Mutating a nanobody against cold shock-like protein CspA

The target was the bacterial cold shock-like protein CspA.

Target sequence: MSNQREFGIVKWFNNDKGFGFISPEAGGKDLFAHYSEISGSGHRSLEENQRVSYIAAAGQKGPQATAIEVA

Starting nanobody, numbered sequentially like the target: QLQLVESGGGLVQPGGSLRLSCEASGFTDGISFTGWYRQAPGKQRELVAFIYDDGRTGYADSVKGRFTISRDNAKNTVYLQMNSLRPEDTAIYYCAKVVIVDVGTSWEVEEYWGKGTPVTVSS

Predicted starting complex, target first:
Amino acid sequence: MSNQREFGIVKWFNNDKGFGFISPEAGGKDLFAHYSEISGSGHRSLEENQRVSYIAAAGQKGPQATAIEVA
Amino acid sequence: QLQLVESGGGLVQPGGSLRLSCEASGFTDGISFTGWYRQAPGKQRELVAFIYDDGRTGYADSVKGRFTISRDNAKNTVYLQMNSLRPEDTAIYYCAKVVIVDVGTSWEVEEYWGKGTPVTVSS
Repeated sequence: MSNQREFGIVKWFNNDKGFGFISPEAGGKDLFAHYSEISGSGHRSLEENQRVSYIAAAGQKGPQATAIEVA
Repeated sequence: QLQLVESGGGLVQPGGSLRLSCEASGFTDGISFTGWYRQAPGKQRELVAFIYDDGRTGYADSVKGRFTISRDNAKNTVYLQMNSLRPEDTAIYYCAKVVIVDVGTSWEVEEYWGKGTPVTVSS
């Protein structure tokens, strides 16, 4: 079984603190995003309204975006 | 409420080492991570290192290979081991804990900050 990549829009991301939220294009609850999940070395920032792809994970403490890539 | 107390700062010569501690009191439930931040005079606060409750860590490029973040859950304490210190590491070092709670239809973000511990690296 494989995880499907989904698309979303960065709702906001605090680059100084390294976290934010992504709104799924398909709707539903925003996903927590931590800068450690942003793909690529040295590119650990996101900006409001930026389109991204990610793999959604249903974490024990709520939905999170993983393997985040700028679309 | 959750309180954070930093310790271990001081004056050290270039090339020296310090170990900072961040002791937390109280409990929270949520996605959480602890970060070390620093602010030099006249500069913006920057993230130095972080550790998630699940053990994942990360570092600013300027400190990779010199600083190590770790955690002792029995003592509710997060450490920052700072080696090969340079004058540009001079700053007030703050620990902060961010707790992100799934409250159903939304998320709640709680931030807790220590008062800071000064570090001076000077010959």

All structures and binding effects described here are computed predictions, and experiments might show something different.

The first mutant was W107H, in CDR3. Trp107 lay against target Phe21, Lys29, Phe32, Gly62 and Pro63 and hydrogen-bonded to the backbone of target Asp30. The mutation was predicted to impair binding and was not kept. The mutant could not be placed reliably on the target, so its contacts were unknown, but the smaller, more polar ring probably covered this surface poorly.

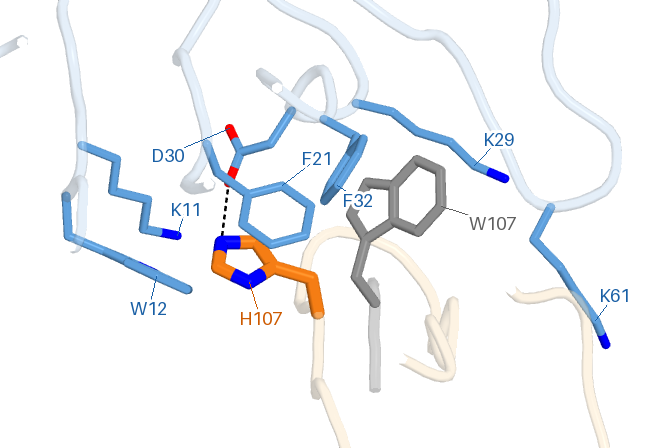
W107H near target Phe21, Lys29, Asp30 and Phe32, with the old side chain in gray, the new one in orange and target residues in blue. Dashes in these pictures mark polar contacts in a single prediction; the description keeps to bonds found in a majority of the models.

V98M lengthened a CDR3 side chain that touched target Phe19. Predicted affinity was about the same, and the starting sequence remained the working design. Methionine met the same ring, apparently gaining nothing from its extra reach.

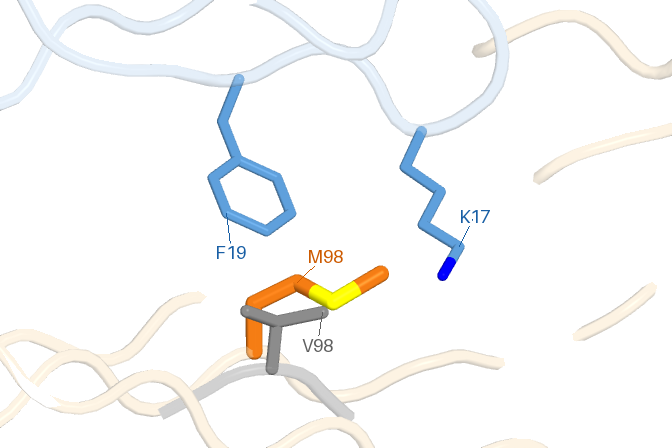
V98M beside target Lys17 and Phe19.

D102F replaced a CDR3 aspartate that formed a salt bridge with target Lys29 and touched target Gly62. This mutant was predicted to bind more tightly and became the working design. Phe102 rested against target Lys29, Gly62 and Pro63, while that lysine lost its hydrogen bonds to the backbone of binder Gly104 and Ser106 and its contact with binder Trp107. Burying a ring against glycine, proline and the hydrocarbon part of lysine seemed to outweigh those losses.

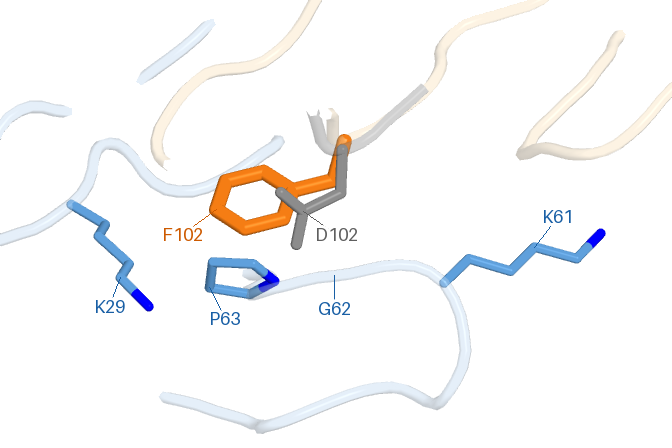
D102F with target Lys29, Gly62 and Pro63.

In CDR1, F33T removed a ring that contacted target Lys17 and Phe19. The mutation was predicted to be neutral and was set aside. Thr33 made no lasting contact, but binder Val98 now touched target Lys17, and binder Tyr52 moved its hydrogen bond from target His34 to the backbone of that lysine. Either the ring contributed little or its neighbors compensated.

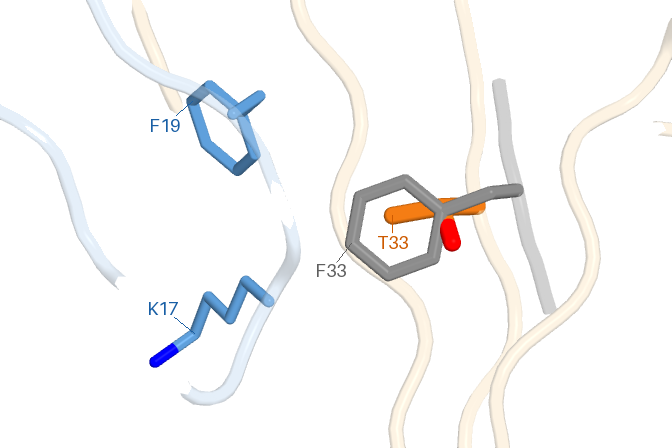
F33T near target Lys17 and Phe19.

E111V took the charge from a CDR3 glutamate that was paired with target Lys17. Predicted affinity was lower, so Glu111 stayed. Valine, short and uncharged, found no stable partner on the target, which suggested that the salt bridge had been useful.

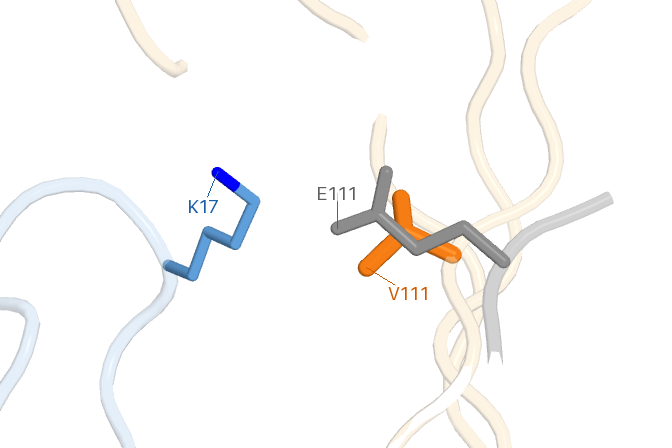
E111V and target Lys17.

G30K added a side chain to a CDR1 glycine whose backbone hydrogen-bonded to target Lys61. Predicted binding was essentially unchanged, and glycine was retained. Lys30 only grazed the target lysine, while binder Tyr52 again switched its hydrogen bond from target His34 to the Lys17 backbone and also reached target Tyr35. The added side chain appeared to offer the target little.

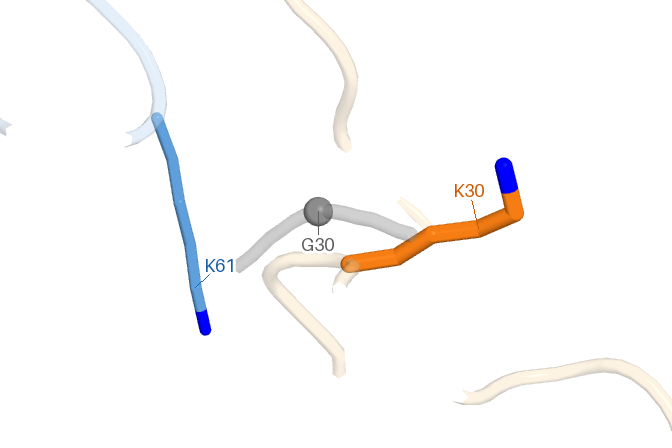
G30K next to target Lys61.

In CDR2, R56L replaced an arginine that touched target His34, hydrogen-bonded to target Ser36 and formed a salt bridge with target Glu37. The change was predicted to be neutral and was not carried forward. Leu56 merely brushed target Ser36, and binder Trp113 gained a contact with target Lys17. The arginine's polar interactions may have been worth little, as is common where water competes for the same groups.

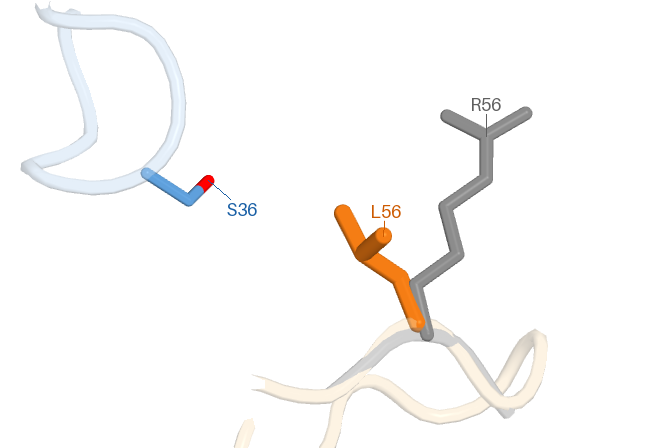
R56L near target Ser36, with the old binder superimposed on the new pose.

I31F enlarged a CDR1 residue that sat against target Phe32, Lys61 and Gln64. It was predicted to improve binding and joined the working design. Phe31 kept the same partners, probably filling the space among them more fully with its flat ring. Shifts elsewhere may also have helped: binder Val98 reached target Lys17, and binder Tyr52 touched target Tyr35 and traded its hydrogen bond to target His34 for one to the Lys17 backbone.

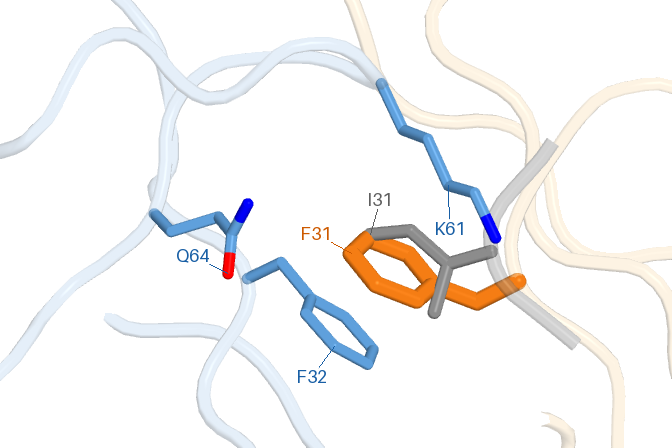
I31F among target Phe32, Lys61 and Gln64.

The double mutant F31L+V109I changed that same phenylalanine along with CDR3 Val109, which contacted target Trp12, Phe19 and Phe21. It was predicted to bind far more weakly, and both mutations were dropped. Leu31 no longer reached target Gln64. Ile109 kept the valine's partners, but binder Ile100 lost contact with target Phe21. Loss of the ring, crowding by the larger isoleucine, or both could have been responsible.

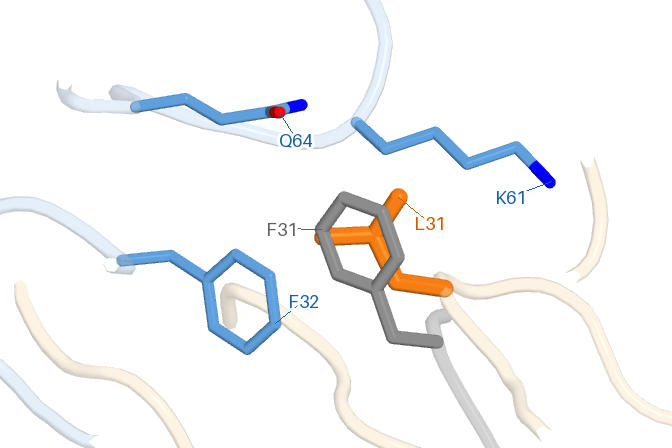
F31L with target Phe32, Lys61 and Gln64.

W107S returned to the CDR3 tryptophan, which now lay against target Phe21, Asp30, Phe32, Gly62 and Pro63 and hydrogen-bonded to the target backbone at Asp30 and Pro63. Predicted affinity was much lower, and the mutant was discarded. No dependable model of the complex emerged. Serine was presumably far too small to replace the buried indole ring.

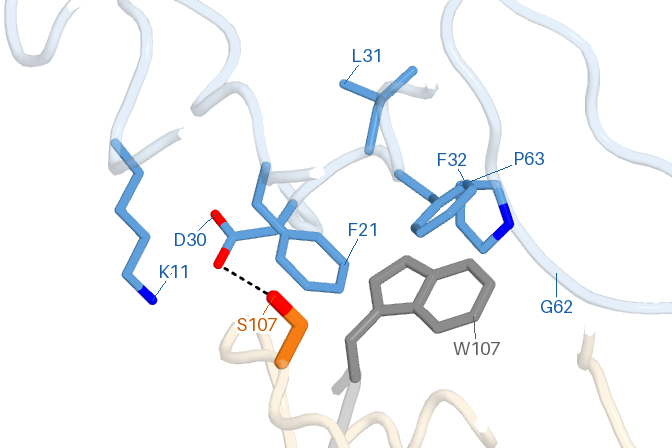
W107S near target Phe21, Asp30, Phe32 and Pro63.

W107L put leucine in place of the same tryptophan, with its ring contacts and backbone hydrogen bonds. The mutation was predicted to be strongly deleterious and was rejected. The binding geometry was again uncertain, but the outcome suggested that hydrophobicity alone was insufficient. Leucine has neither a broad flat face nor a side-chain hydrogen-bond donor.

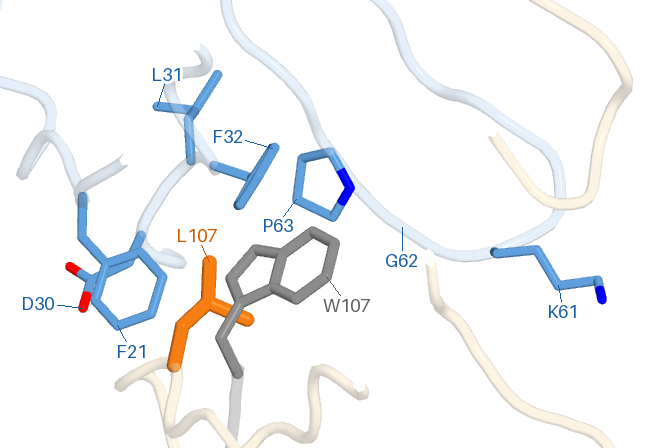
W107L near target Phe21, Phe32, Gly62 and Pro63.

W107K placed a long, charged side chain where tryptophan met those same target residues. It was predicted to impair binding severely, so Trp107 remained. This mutant also lacked a trustworthy placement. Lysine can donate hydrogen bonds, but its flexible chain and charged tip were probably a poor match for the target's phenylalanines.

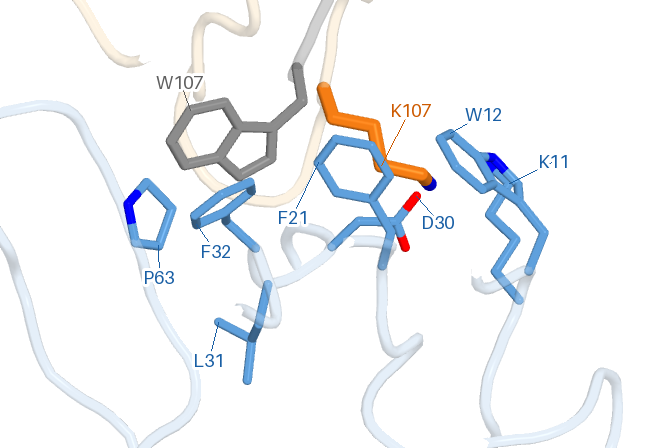
W107K superimposed on the earlier design's pose, near target Phe21, Asp30, Phe32 and Pro63.

F33E+T105Y altered CDR1 Phe33, then touching target Lys17, and CDR3 Thr105, in slight contact with target Lys29. The pair was predicted to bind more weakly and was not adopted. Glu33 lay against target Lys17 without forming a salt bridge, and Tyr105 leaned on target Lys29. Binder Tyr52 lost its hydrogen bond to the target Lys17 backbone and its contact with target Tyr35. Those losses may have mattered, but neither mutation could be blamed alone.

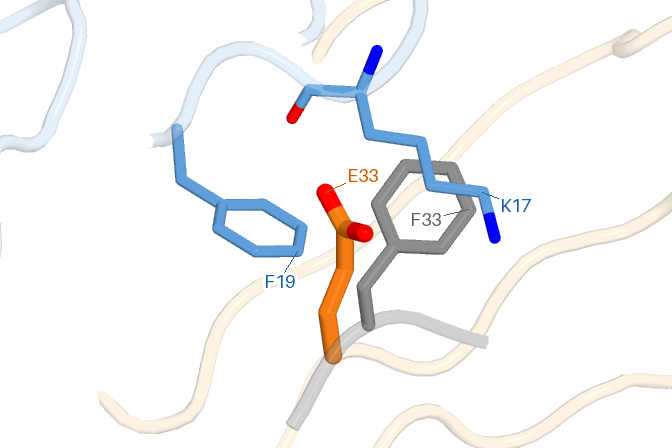
F33E beside target Lys17 and Phe19.

F31Y added a hydroxyl to the CDR1 ring lying among target Phe32, Lys61 and Gln64. Predicted affinity was lower, and Phe31 was kept. Tyr31 still touched the first two residues and formed a hydrogen bond with the third. That bond perhaps failed to repay the cost of fitting the hydroxyl in and stripping water from it.

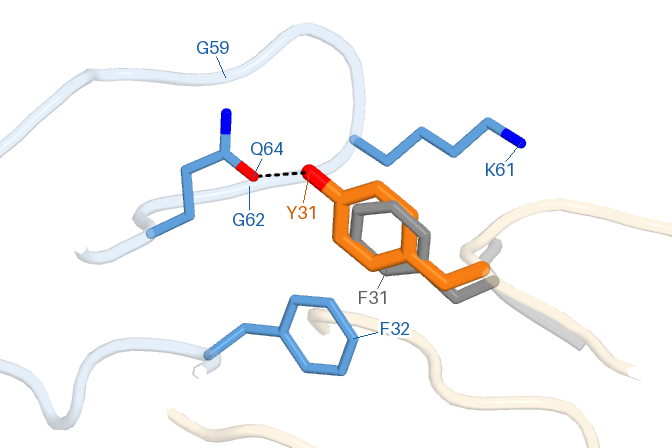
F31Y with target Phe32, Lys61 and Gln64.

V98Y introduced an aromatic ring where the CDR3 valine touched target Lys17 and Phe19. The mutation was predicted to be highly deleterious, leaving the working design unchanged. Tyrosine had the same partners, so the contacts did not explain the loss. Its rigid bulk may have been harder to accommodate than the flexible methionine tried earlier.

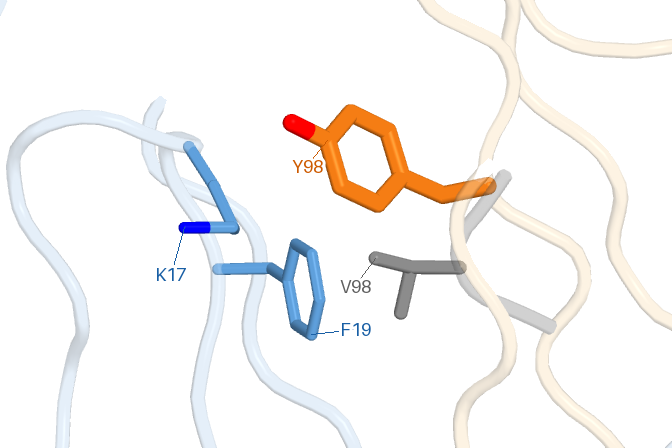
V98Y beside target Lys17 and Phe19.

D54S+R56A removed two charges from CDR2. Asp54 grazed target His34, while Arg56 now touched target Tyr35, hydrogen-bonded to target Ser36 and lay near the like charge of target Arg44. The combination was predicted to be neutral and was left out. Ser54 had no persistent contact, Ala56 still met target Tyr35, and binder Val109 lost touch with target Trp12. Neither charged side chain seemed essential, although opposing effects could have canceled.

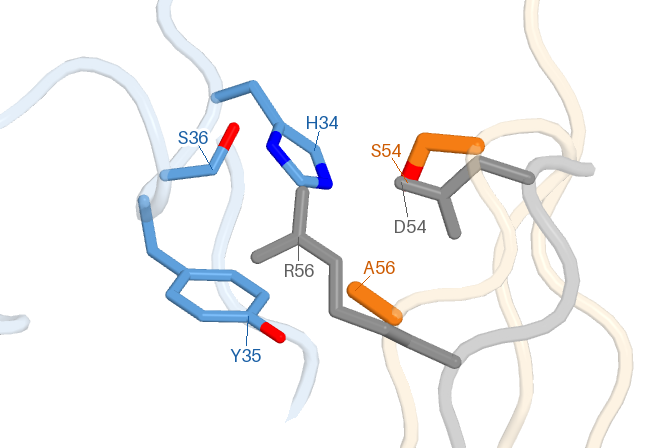
D54S+R56A near target His34, Tyr35 and Ser36.

V98D put a carboxylate on the CDR3 position that contacted target Lys17 and Phe19. Predicted affinity was higher, and this mutant became the working design. Asp98 formed a salt bridge with the lysine while still touching the ring. Binder Leu47, Tyr52 and Arg56 gained contacts with target Asp16, Phe19 and His34, respectively, and Tyr52 left target Tyr35. Taken with the methionine and tyrosine mutants, this suggested that the position rewarded complementary charge rather than added bulk.

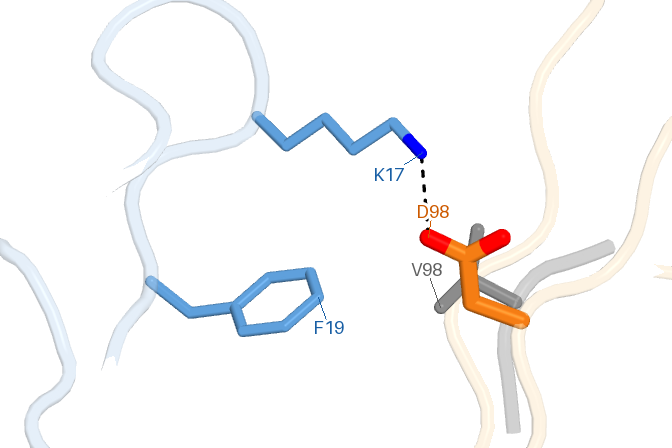
V98D beside target Lys17 and Phe19.

R56S shortened the CDR2 arginine, whose only partner by then was target His34. The mutation was predicted to be beneficial and was carried forward. Ser56 lightly touched target His34 and Tyr35. Binder Tyr52 regained target Tyr35, binder Val109 gained contact with target Phe19 as binder Phe33 lost it, and binder Thr105 loosened from target Lys29 and lost a backbone hydrogen bond to target Asp30. These shifts gave no clear explanation. Because leucine and alanine had brought no gain in earlier mutants, the benefit may have depended on a small polar residue or on the changed background.

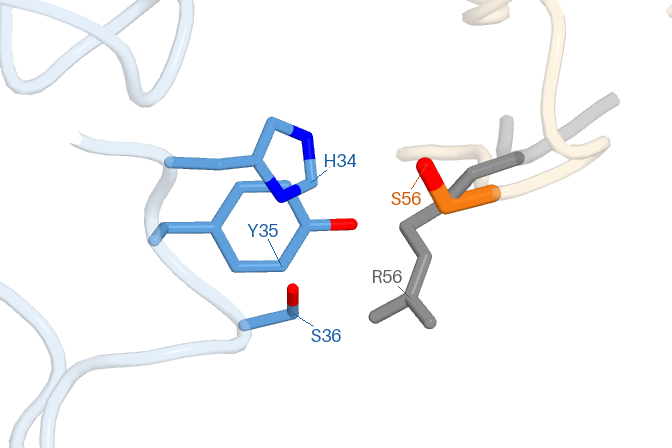
R56S near target His34, Tyr35 and Ser36.

Y52W+T105E combined mutations in CDR2 and CDR3. Tyr52 touched target Phe19, His34 and Tyr35 and hydrogen-bonded to the target Lys17 backbone, while Thr105 just reached target Lys29. The mutant was predicted to bind more tightly, and both mutations were kept. Trp52 preserved the hydrogen bond and lay against target Phe19, Phe32 and His34, and Glu105 formed a salt bridge with target Lys29. Binder Leu47 lost contact with target Asp16, and binder Trp107 lost its hydrogen bond to target Pro63. The larger ring, the new charge pair or both could have supplied the gain.

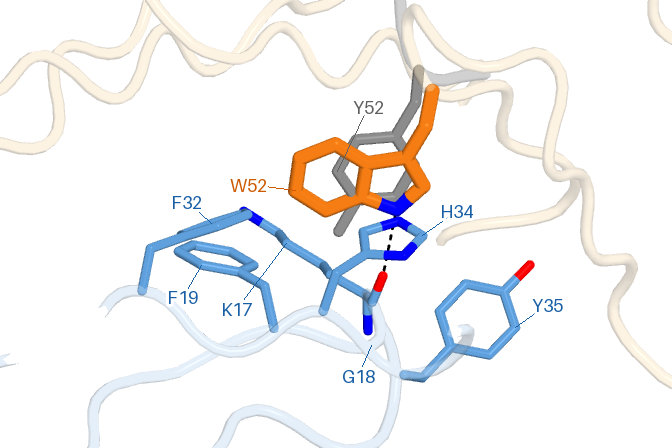
Y52W among target Lys17, Phe19, Phe32, His34 and Tyr35.

The best design of the series carried I31F+Y52W+R56S+V98D+D102F+T105E. It was predicted to bind far more tightly than the starting nanobody, and its interface was modeled with confidence.

Final sequence: QLQLVESGGGLVQPGGSLRLSCEASGFTDGFSFTGWYRQAPGKQRELVAFIWDDGSTGYADSVKGRFTISRDNAKNTVYLQMNSLRPEDTAIYYCAKDVIVFVGESWEVEEYWGKGTPVTVSS

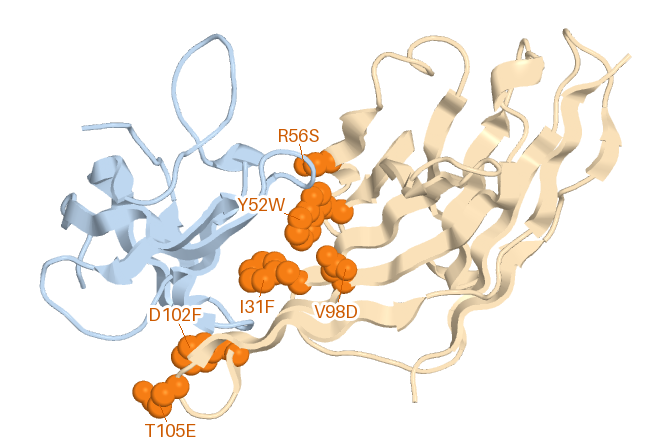
The final complex, with the target in pale blue, the binder in pale orange and side chains that differ from the start as orange spheres.

Overall, the predictions favored a binder that covered the target's Phe19, Phe21 and Phe32, and its loop from Lys61 to Pro63, with aromatic and aliphatic side chains. On the binder, Trp107 tolerated none of the replacements tried, and phenylalanine was preferred at positions 31 and 102. Binder Trp52, Ile100 and Val109 completed this surface, although their individual contributions were not isolated.

Around that core, the predictions favored acidic residues facing the target's lysines. The evidence was clearest for binder Asp98 and Glu111, both paired with target Lys17. The final model also paired binder Glu105 with target Lys29 and binder Asp53 with target Lys61. Serine suited binder position 56, while positions 30 and 33 each accepted a substitution with little predicted effect. The changes to avoid in the binder were replacing Trp107, removing the charge at 111, placing tyrosine at 31 or 98, and the combinations F31L+V109I and F33E+T105Y.